# Minibinder mutations against a Termititenax Smr domain protein

A tyrosine beside a proline formed the landmark of the binding site on this putative Smr domain-containing protein from Termititenax. Next to it ran a helical face with valine and leucine at its centre and charged residues around them.

Target sequence: MLKIKRFDLHPYRPTVDEALVLVEQALLSAKRRGCKAVKIIHGCGKIRAELPEFLRGRYKFCAGDKFELFAEEGRAILTACPELAKDRDFNKYNAGITVVAL

Starting binder: MTIEEMFRSLLKLFIALFKIAKSRGKKTREAFEKAWRRFRKALRAFRKAQEEGGIEEEVEGLFEIFEDFDEDIREALGL

Predicted starting complex, target first:
Amino acid sequence: MLKIKRFDLHPYRPTVDEALVLVEQALLSAKRRGCKAVKIIHGCGKIRAELPEFLRGRYKFCAGDKFELFAEEGRAILTACPELAKDRDFNKYNAGITVVAL
Amino acid sequence: MTIEEMFRSLLKLFIALFKIAKSRGKKTREAFEKAWRRFRKALRAFRKAQEEGGIEEEVEGLFEIFEDFDEDIREALGL
């Protein structure tokens, strides 16, 4: 059982609406399976732009370019899931991902 | 039909079914079950094609999502 699930949207080339539906189900599936966080890989386009509004109020999350100790979002996500401090994308400023605590 | 085309078809069926499931019950149970059976048929075909070619990591994650969704529907329908 992986504590931090990786979900890469790139291979499926979804539209924004499709991506949000896939993300919703991916988060529910990961939570059902006991994962502590999901790392969504979405790129730097329209999905990145739309994803925060979808997540706001439903999940604690952190944009990849804030995934560090000197950003409030980074500190908050690490408080929710300390294991994320060991993630390969930590401190990498990868704007193509979003980290979601479950 | 290529793997990508099979995926495109499966994704369209998933989205349609997901939207029906999210409605307040505006569709009949019969219409929902019909959409669900189409999704399941597409999912089985896609899985079979992937097993013949070998299952990659990102495809495994996708199957988890779709199969969990299918299981949620089965539970909601009492099947």

All structures were predicted, and each mutation's effect was computed by comparing modelled interfaces rather than measured.

The 79-residue binder used two helices. Helix 1 lay along the target from Tyr12 to Gln25, while helix 3 stretched from target Pro11 to Arg32 and Arg33. Each design was compared with the reference, the best design up to that point, initially the starting binder.

## 1. Glutamate in place of Arg8

Glutamate in place of Arg8 reduced predicted binding. This helix 1 arginine had hydrogen-bonded to the backbone of target Tyr12 and Arg13 and formed a salt bridge with target Glu18. Glutamate, which offers neither donors nor a positive charge, found no lasting partner, and binder Glu4 lost its bridge to target Arg13.

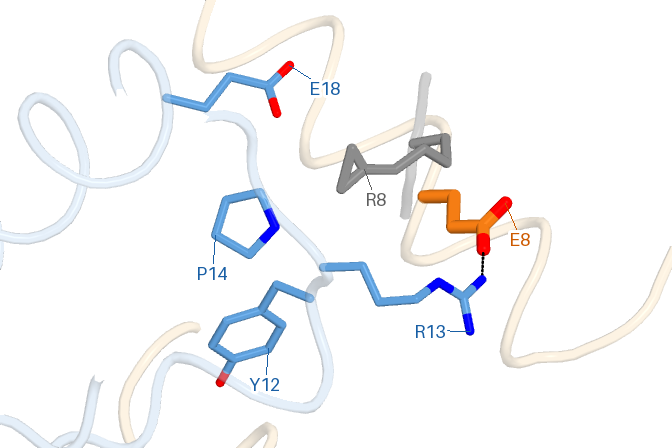
Glutamate (orange) in place of Arg8 (gray), with target Tyr12, Arg13 and Glu18 in blue. Dashes in these pictures mark polar contacts in a single prediction; the text counts only contacts that most of the models share.

## 2. Tyrosine in place of Phe69

With tyrosine in place of Phe69, the design was predicted to bind much more weakly. The helix 3 phenylalanine had rested against target Gln25. The mutant could not be placed reliably, so poor accommodation of the added hydroxyl was only a possible explanation.

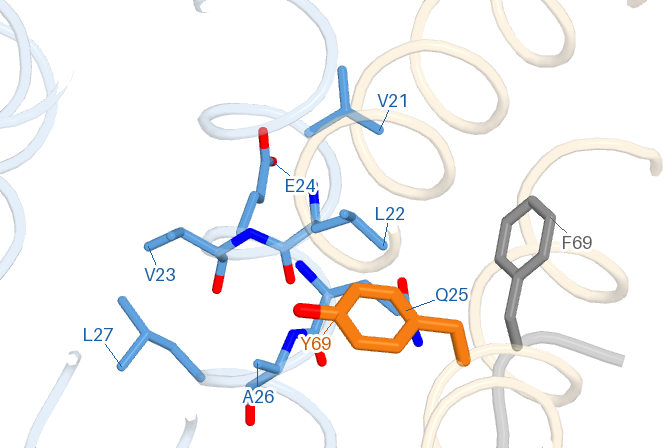
Tyrosine in place of Phe69, overlaid on the reference pose near target Leu22, Gln25 and Ala26.

## 3. Methionine in place of Leu62

Methionine in place of Leu62 was predicted to boost binding greatly. From helix 3, leucine had touched only target Tyr12, whereas methionine also reached target Pro11. Its longer, flexible chain probably fitted the two rings better, outweighing the loss of backbone hydrogen bonds from binder Glu58 and Asp68. This design became the reference.

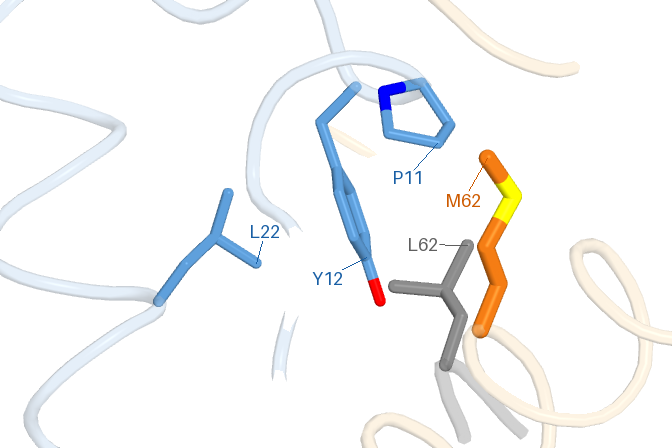
Methionine in place of Leu62, with target Pro11, Tyr12 and Leu22.

## 4. Tyrosine in place of Phe7

Tyrosine in place of the binder's Phe7 was expected to reduce affinity sharply. The helix 1 ring still met target Tyr12, but binder Met62 no longer did. The hydroxyl may have disturbed packing there, despite new contacts such as binder Phe66 with target Leu22.

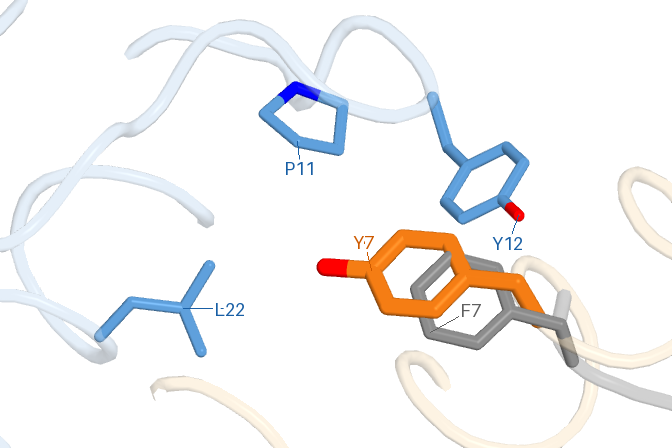
Tyrosine in place of binder Phe7, beside target Pro11, Tyr12 and Leu22.

## 5. Aspartate in place of Glu75

Predicted binding was greatly reduced by aspartate in place of Glu75. The salt bridge from this end of helix 3 to target Arg32 disappeared, presumably because aspartate is one carbon shorter. Binder Met62 also lost contact with target Pro11.

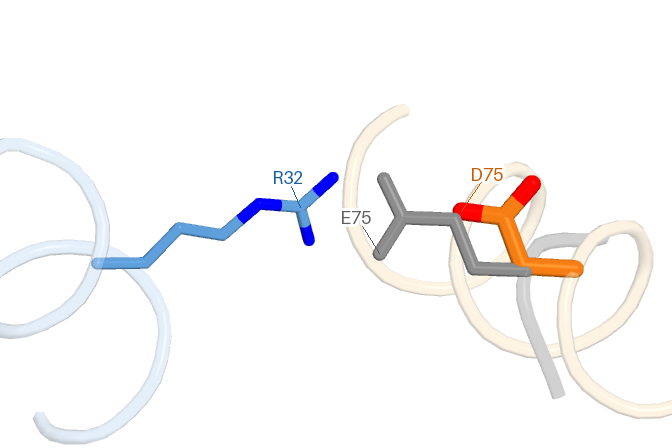
Aspartate in place of Glu75, with target Arg32.

## 6. Valine in place of Met62

Valine in place of Met62 was predicted to weaken binding substantially. It lay against target Tyr12 and added a backbone hydrogen bond to it, but missed target Pro11. Leucine had missed it too, suggesting that reach was methionine's advantage.

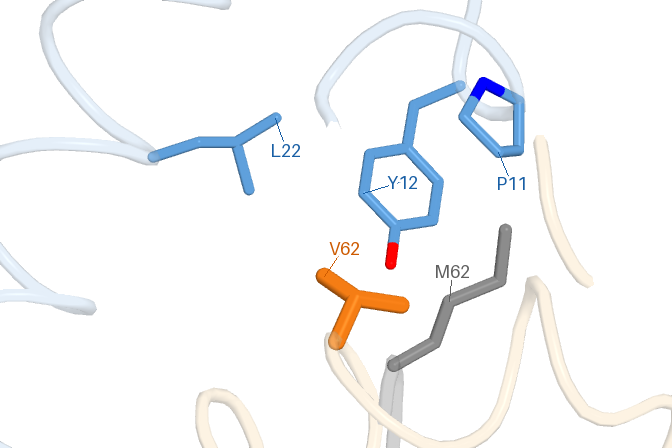
Valine in place of Met62, near target Pro11, Tyr12 and Leu22.

## 7. Valine in place of Glu58

The design with valine in place of Glu58 was predicted to bind far more weakly. Glutamate had leaned on target Pro11 from early in helix 3, and the mutant gave no dependable complex. Valine's short, branched chain may have suited neither that contact nor the helix.

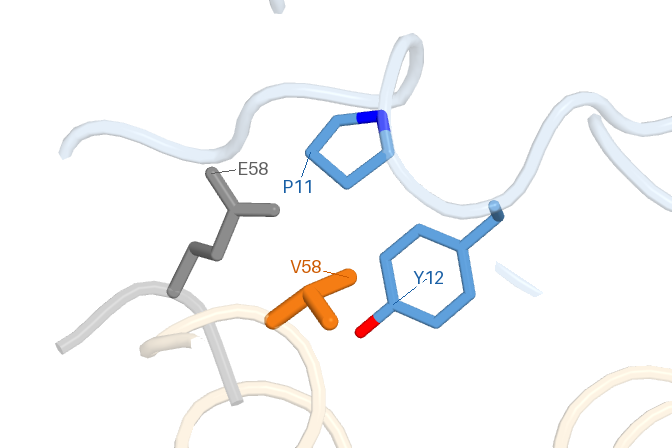
Valine in place of Glu58, overlaid on the reference pose beside target Pro11 and Tyr12.

## 8. Alanine in place of Phe14

Alanine in place of Phe14 severely reduced predicted binding. The helix 1 ring had covered target Val21, Leu22 and Gln25 at the centre of the site. Without it the binder's placement was uncertain, probably because a methyl group could not fill that space.

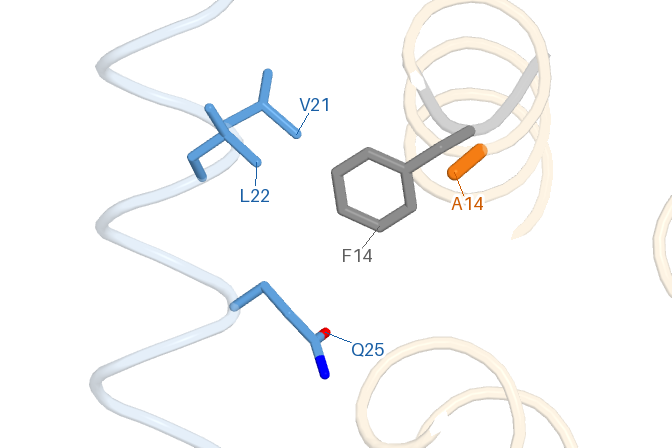
Alanine in place of Phe14, with target Val21, Leu22 and Gln25.

## 9. Valine in place of Phe18

Valine in place of Phe18 was predicted to diminish binding greatly. Phenylalanine had reached from helix 1 to target Val21 and Glu24, but valine held neither. The binder shifted, and its Leu11 left target Glu18 and Leu22, suggesting that the ring had helped seat the helix.

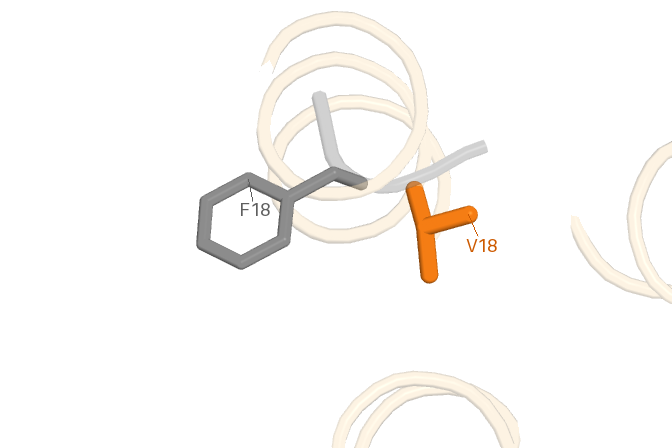
Valine in place of Phe18, with the reference binder overlaid on the new pose.

## 10. Alanine in place of Ile15

Alanine in place of Ile15 was expected to reduce affinity by a wide margin. This helix 1 isoleucine had nestled against target Glu18 and Val21. No trustworthy arrangement emerged for the mutant, plausibly because too much nonpolar bulk had gone.

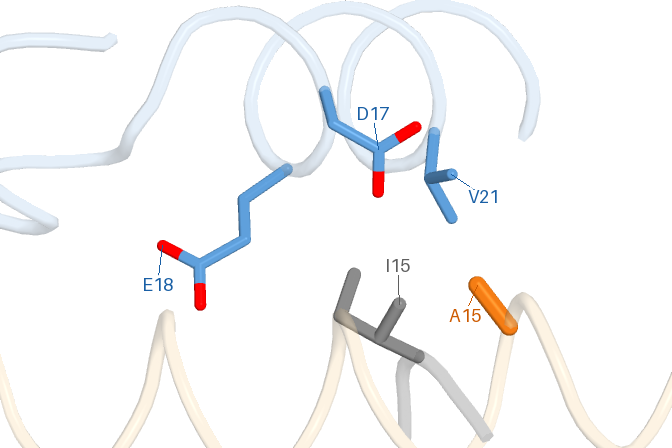
Alanine in place of Ile15, overlaid on the reference pose near target Asp17, Glu18 and Val21.

## 11. Histidine in place of Phe7

With histidine in place of the binder's Phe7, predicted binding was much reduced. Contact with target Tyr12 persisted, but binder Leu11 lost target Glu18, and binder Glu64 lost its bridge to target Arg33. Together with the tyrosine result, this suggested a preference for a wholly nonpolar ring.

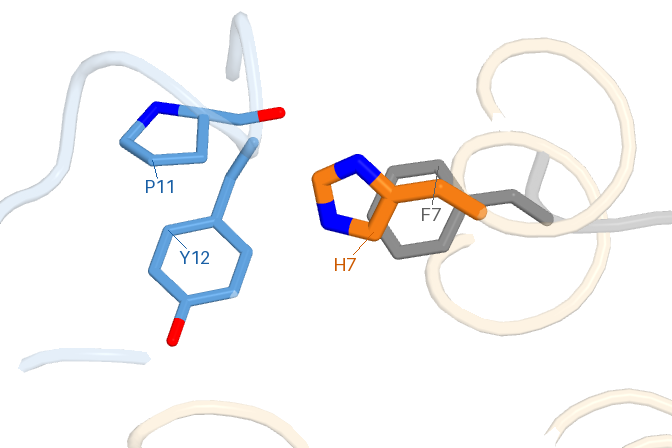
Histidine in place of binder Phe7, beside target Pro11 and Tyr12.

## 12. Aspartate in place of Glu64

Aspartate in place of Glu64 was predicted to weaken binding greatly. Both acids bridged from helix 3 to target Lys5 and Arg33, so local contacts did not explain the result. Farther away, binder Arg8, Leu11 and Lys19 lost contacts with target Arg13, Glu18 and Asp17, respectively.

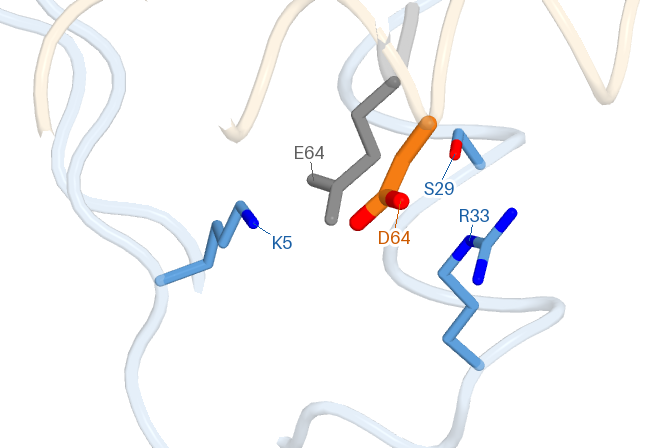
Aspartate in place of Glu64, with target Lys5, Ser29 and Arg33.

## 13. Histidine in place of Phe18

Carrying histidine in place of Phe18, the binder was predicted to bind far more weakly. Histidine still touched target Val21 and hydrogen-bonded to target Glu24, while binder Lys19 and Glu64 lost salt bridges. Like valine, it seemed a poor substitute for a broad hydrophobic ring.

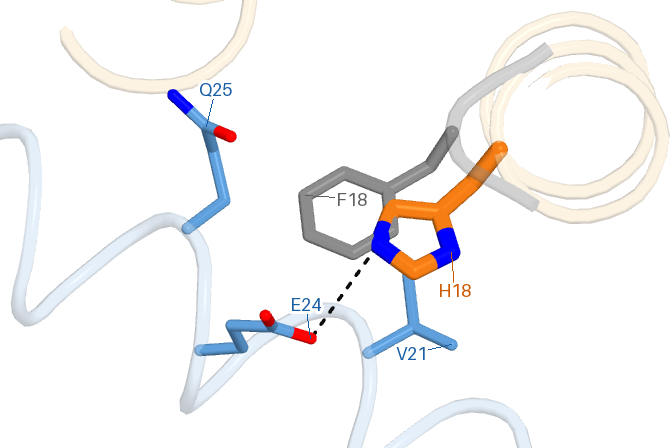
Histidine in place of Phe18, near target Val21, Glu24 and Gln25.

## 14. Phenylalanine in place of Ile65

Phenylalanine in place of Ile65 was predicted to strengthen binding. The helix 3 ring kept isoleucine's contacts with target Phe7, Gln25 and Ala26 and extended to target Tyr12 and Leu22. Binder Phe66 also met that tyrosine. Fuller packing apparently outweighed the lost bridge between binder Glu64 and target Arg33. This design, which retained Met62, became the reference.

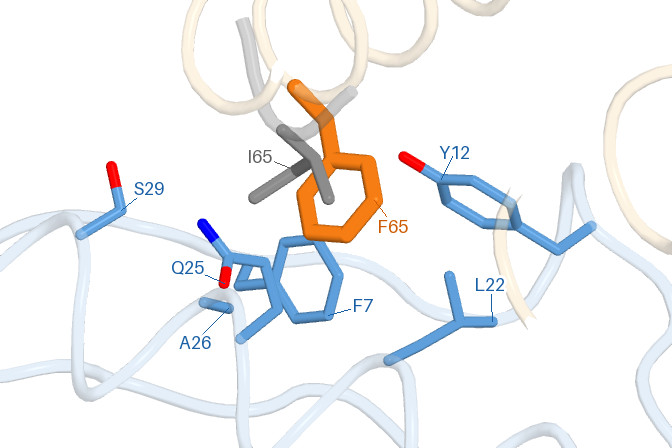
Phenylalanine in place of Ile65, among target Phe7, Tyr12, Leu22, Gln25 and Ala26.

## 15. Leucine in place of Ala35

Predicted binding was sharply reduced with leucine in place of Ala35. Neither residue engaged the target from helix 2, yet binder Phe7 and Leu11 lost target Tyr12 and Leu22, respectively, and binder Arg8 rearranged its contacts. The added bulk may have nudged helix 1.

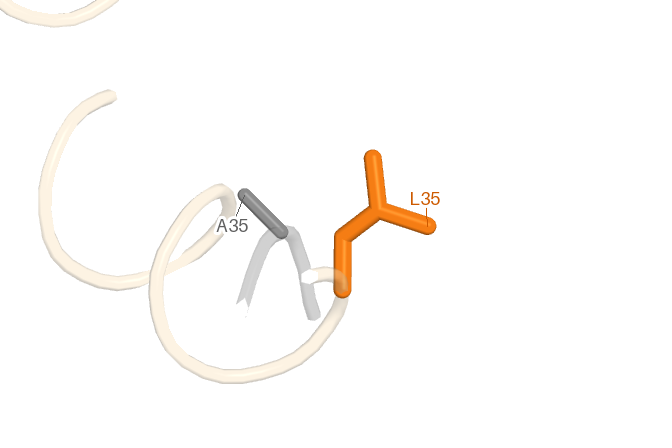
Leucine in place of Ala35, with no target residue close enough to show.

## 16. Tyrosine in place of Asp72

Tyrosine in place of Asp72 was expected to reduce affinity greatly. The helix 3 aspartate had hydrogen-bonded to target Gln25 and paired with target Arg32 and Arg33. Tyrosine instead hydrogen-bonded to target Glu24 and lay against target Gln25 and Leu28. The binder shifted, losing helix 1 contacts, and the new packing probably could not replace the charge pairing.

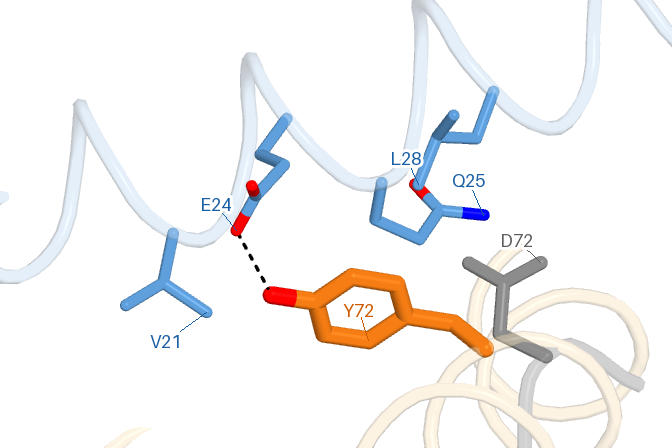
Tyrosine in place of Asp72, with the reference binder overlaid on the new pose near target Glu24, Gln25 and Leu28.

## The resulting binder

The best overall was design 14, with methionine in place of Leu62 and phenylalanine in place of Ile65. Its interface was modelled with confidence, and it was predicted to bind far more tightly than the starting binder.

Final sequence: MTIEEMFRSLLKLFIALFKIAKSRGKKTREAFEKAWRRFRKALRAFRKAQEEGGIEEEVEGMFEFFEDFDEDIREALGL

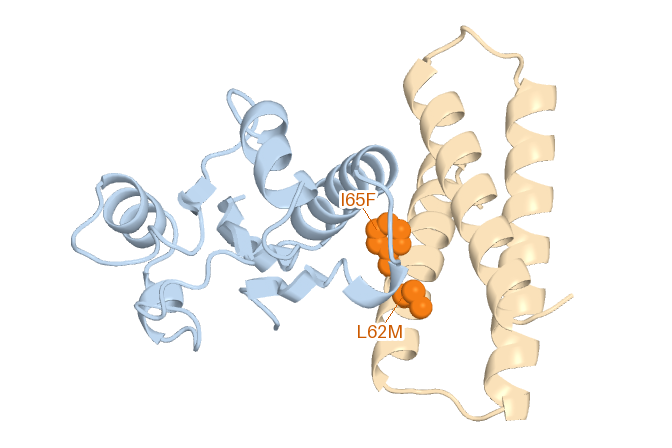
The final complex, with the target pale blue, the binder pale orange, and binder Met62 and Phe65 as orange spheres.

## What the predictions favored

The predictions favored a well-filled hydrophobic centre. On helix 1, that meant phenylalanines at binder positions 7, 14 and 18 and isoleucine at 15, covering target Tyr12, Val21 and Leu22. On helix 3, it meant a long, flexible chain at 62 reaching target Pro11, an aromatic ring at 65 and phenylalanine at 69.

Around that centre, they favored binder Arg8 by the backbone of target Tyr12, binder Glu58 beside target Pro11, and binder Glu64 and Asp72 facing target Lys5, Arg32 and Arg33. Glutamate was also preferred at binder position 75, although its bridge was absent from the final model. The mutations to avoid were those that shrank central side chains, made the phenyl rings more polar, shortened the glutamates, removed complementary charges or added bulk at binder Ala35.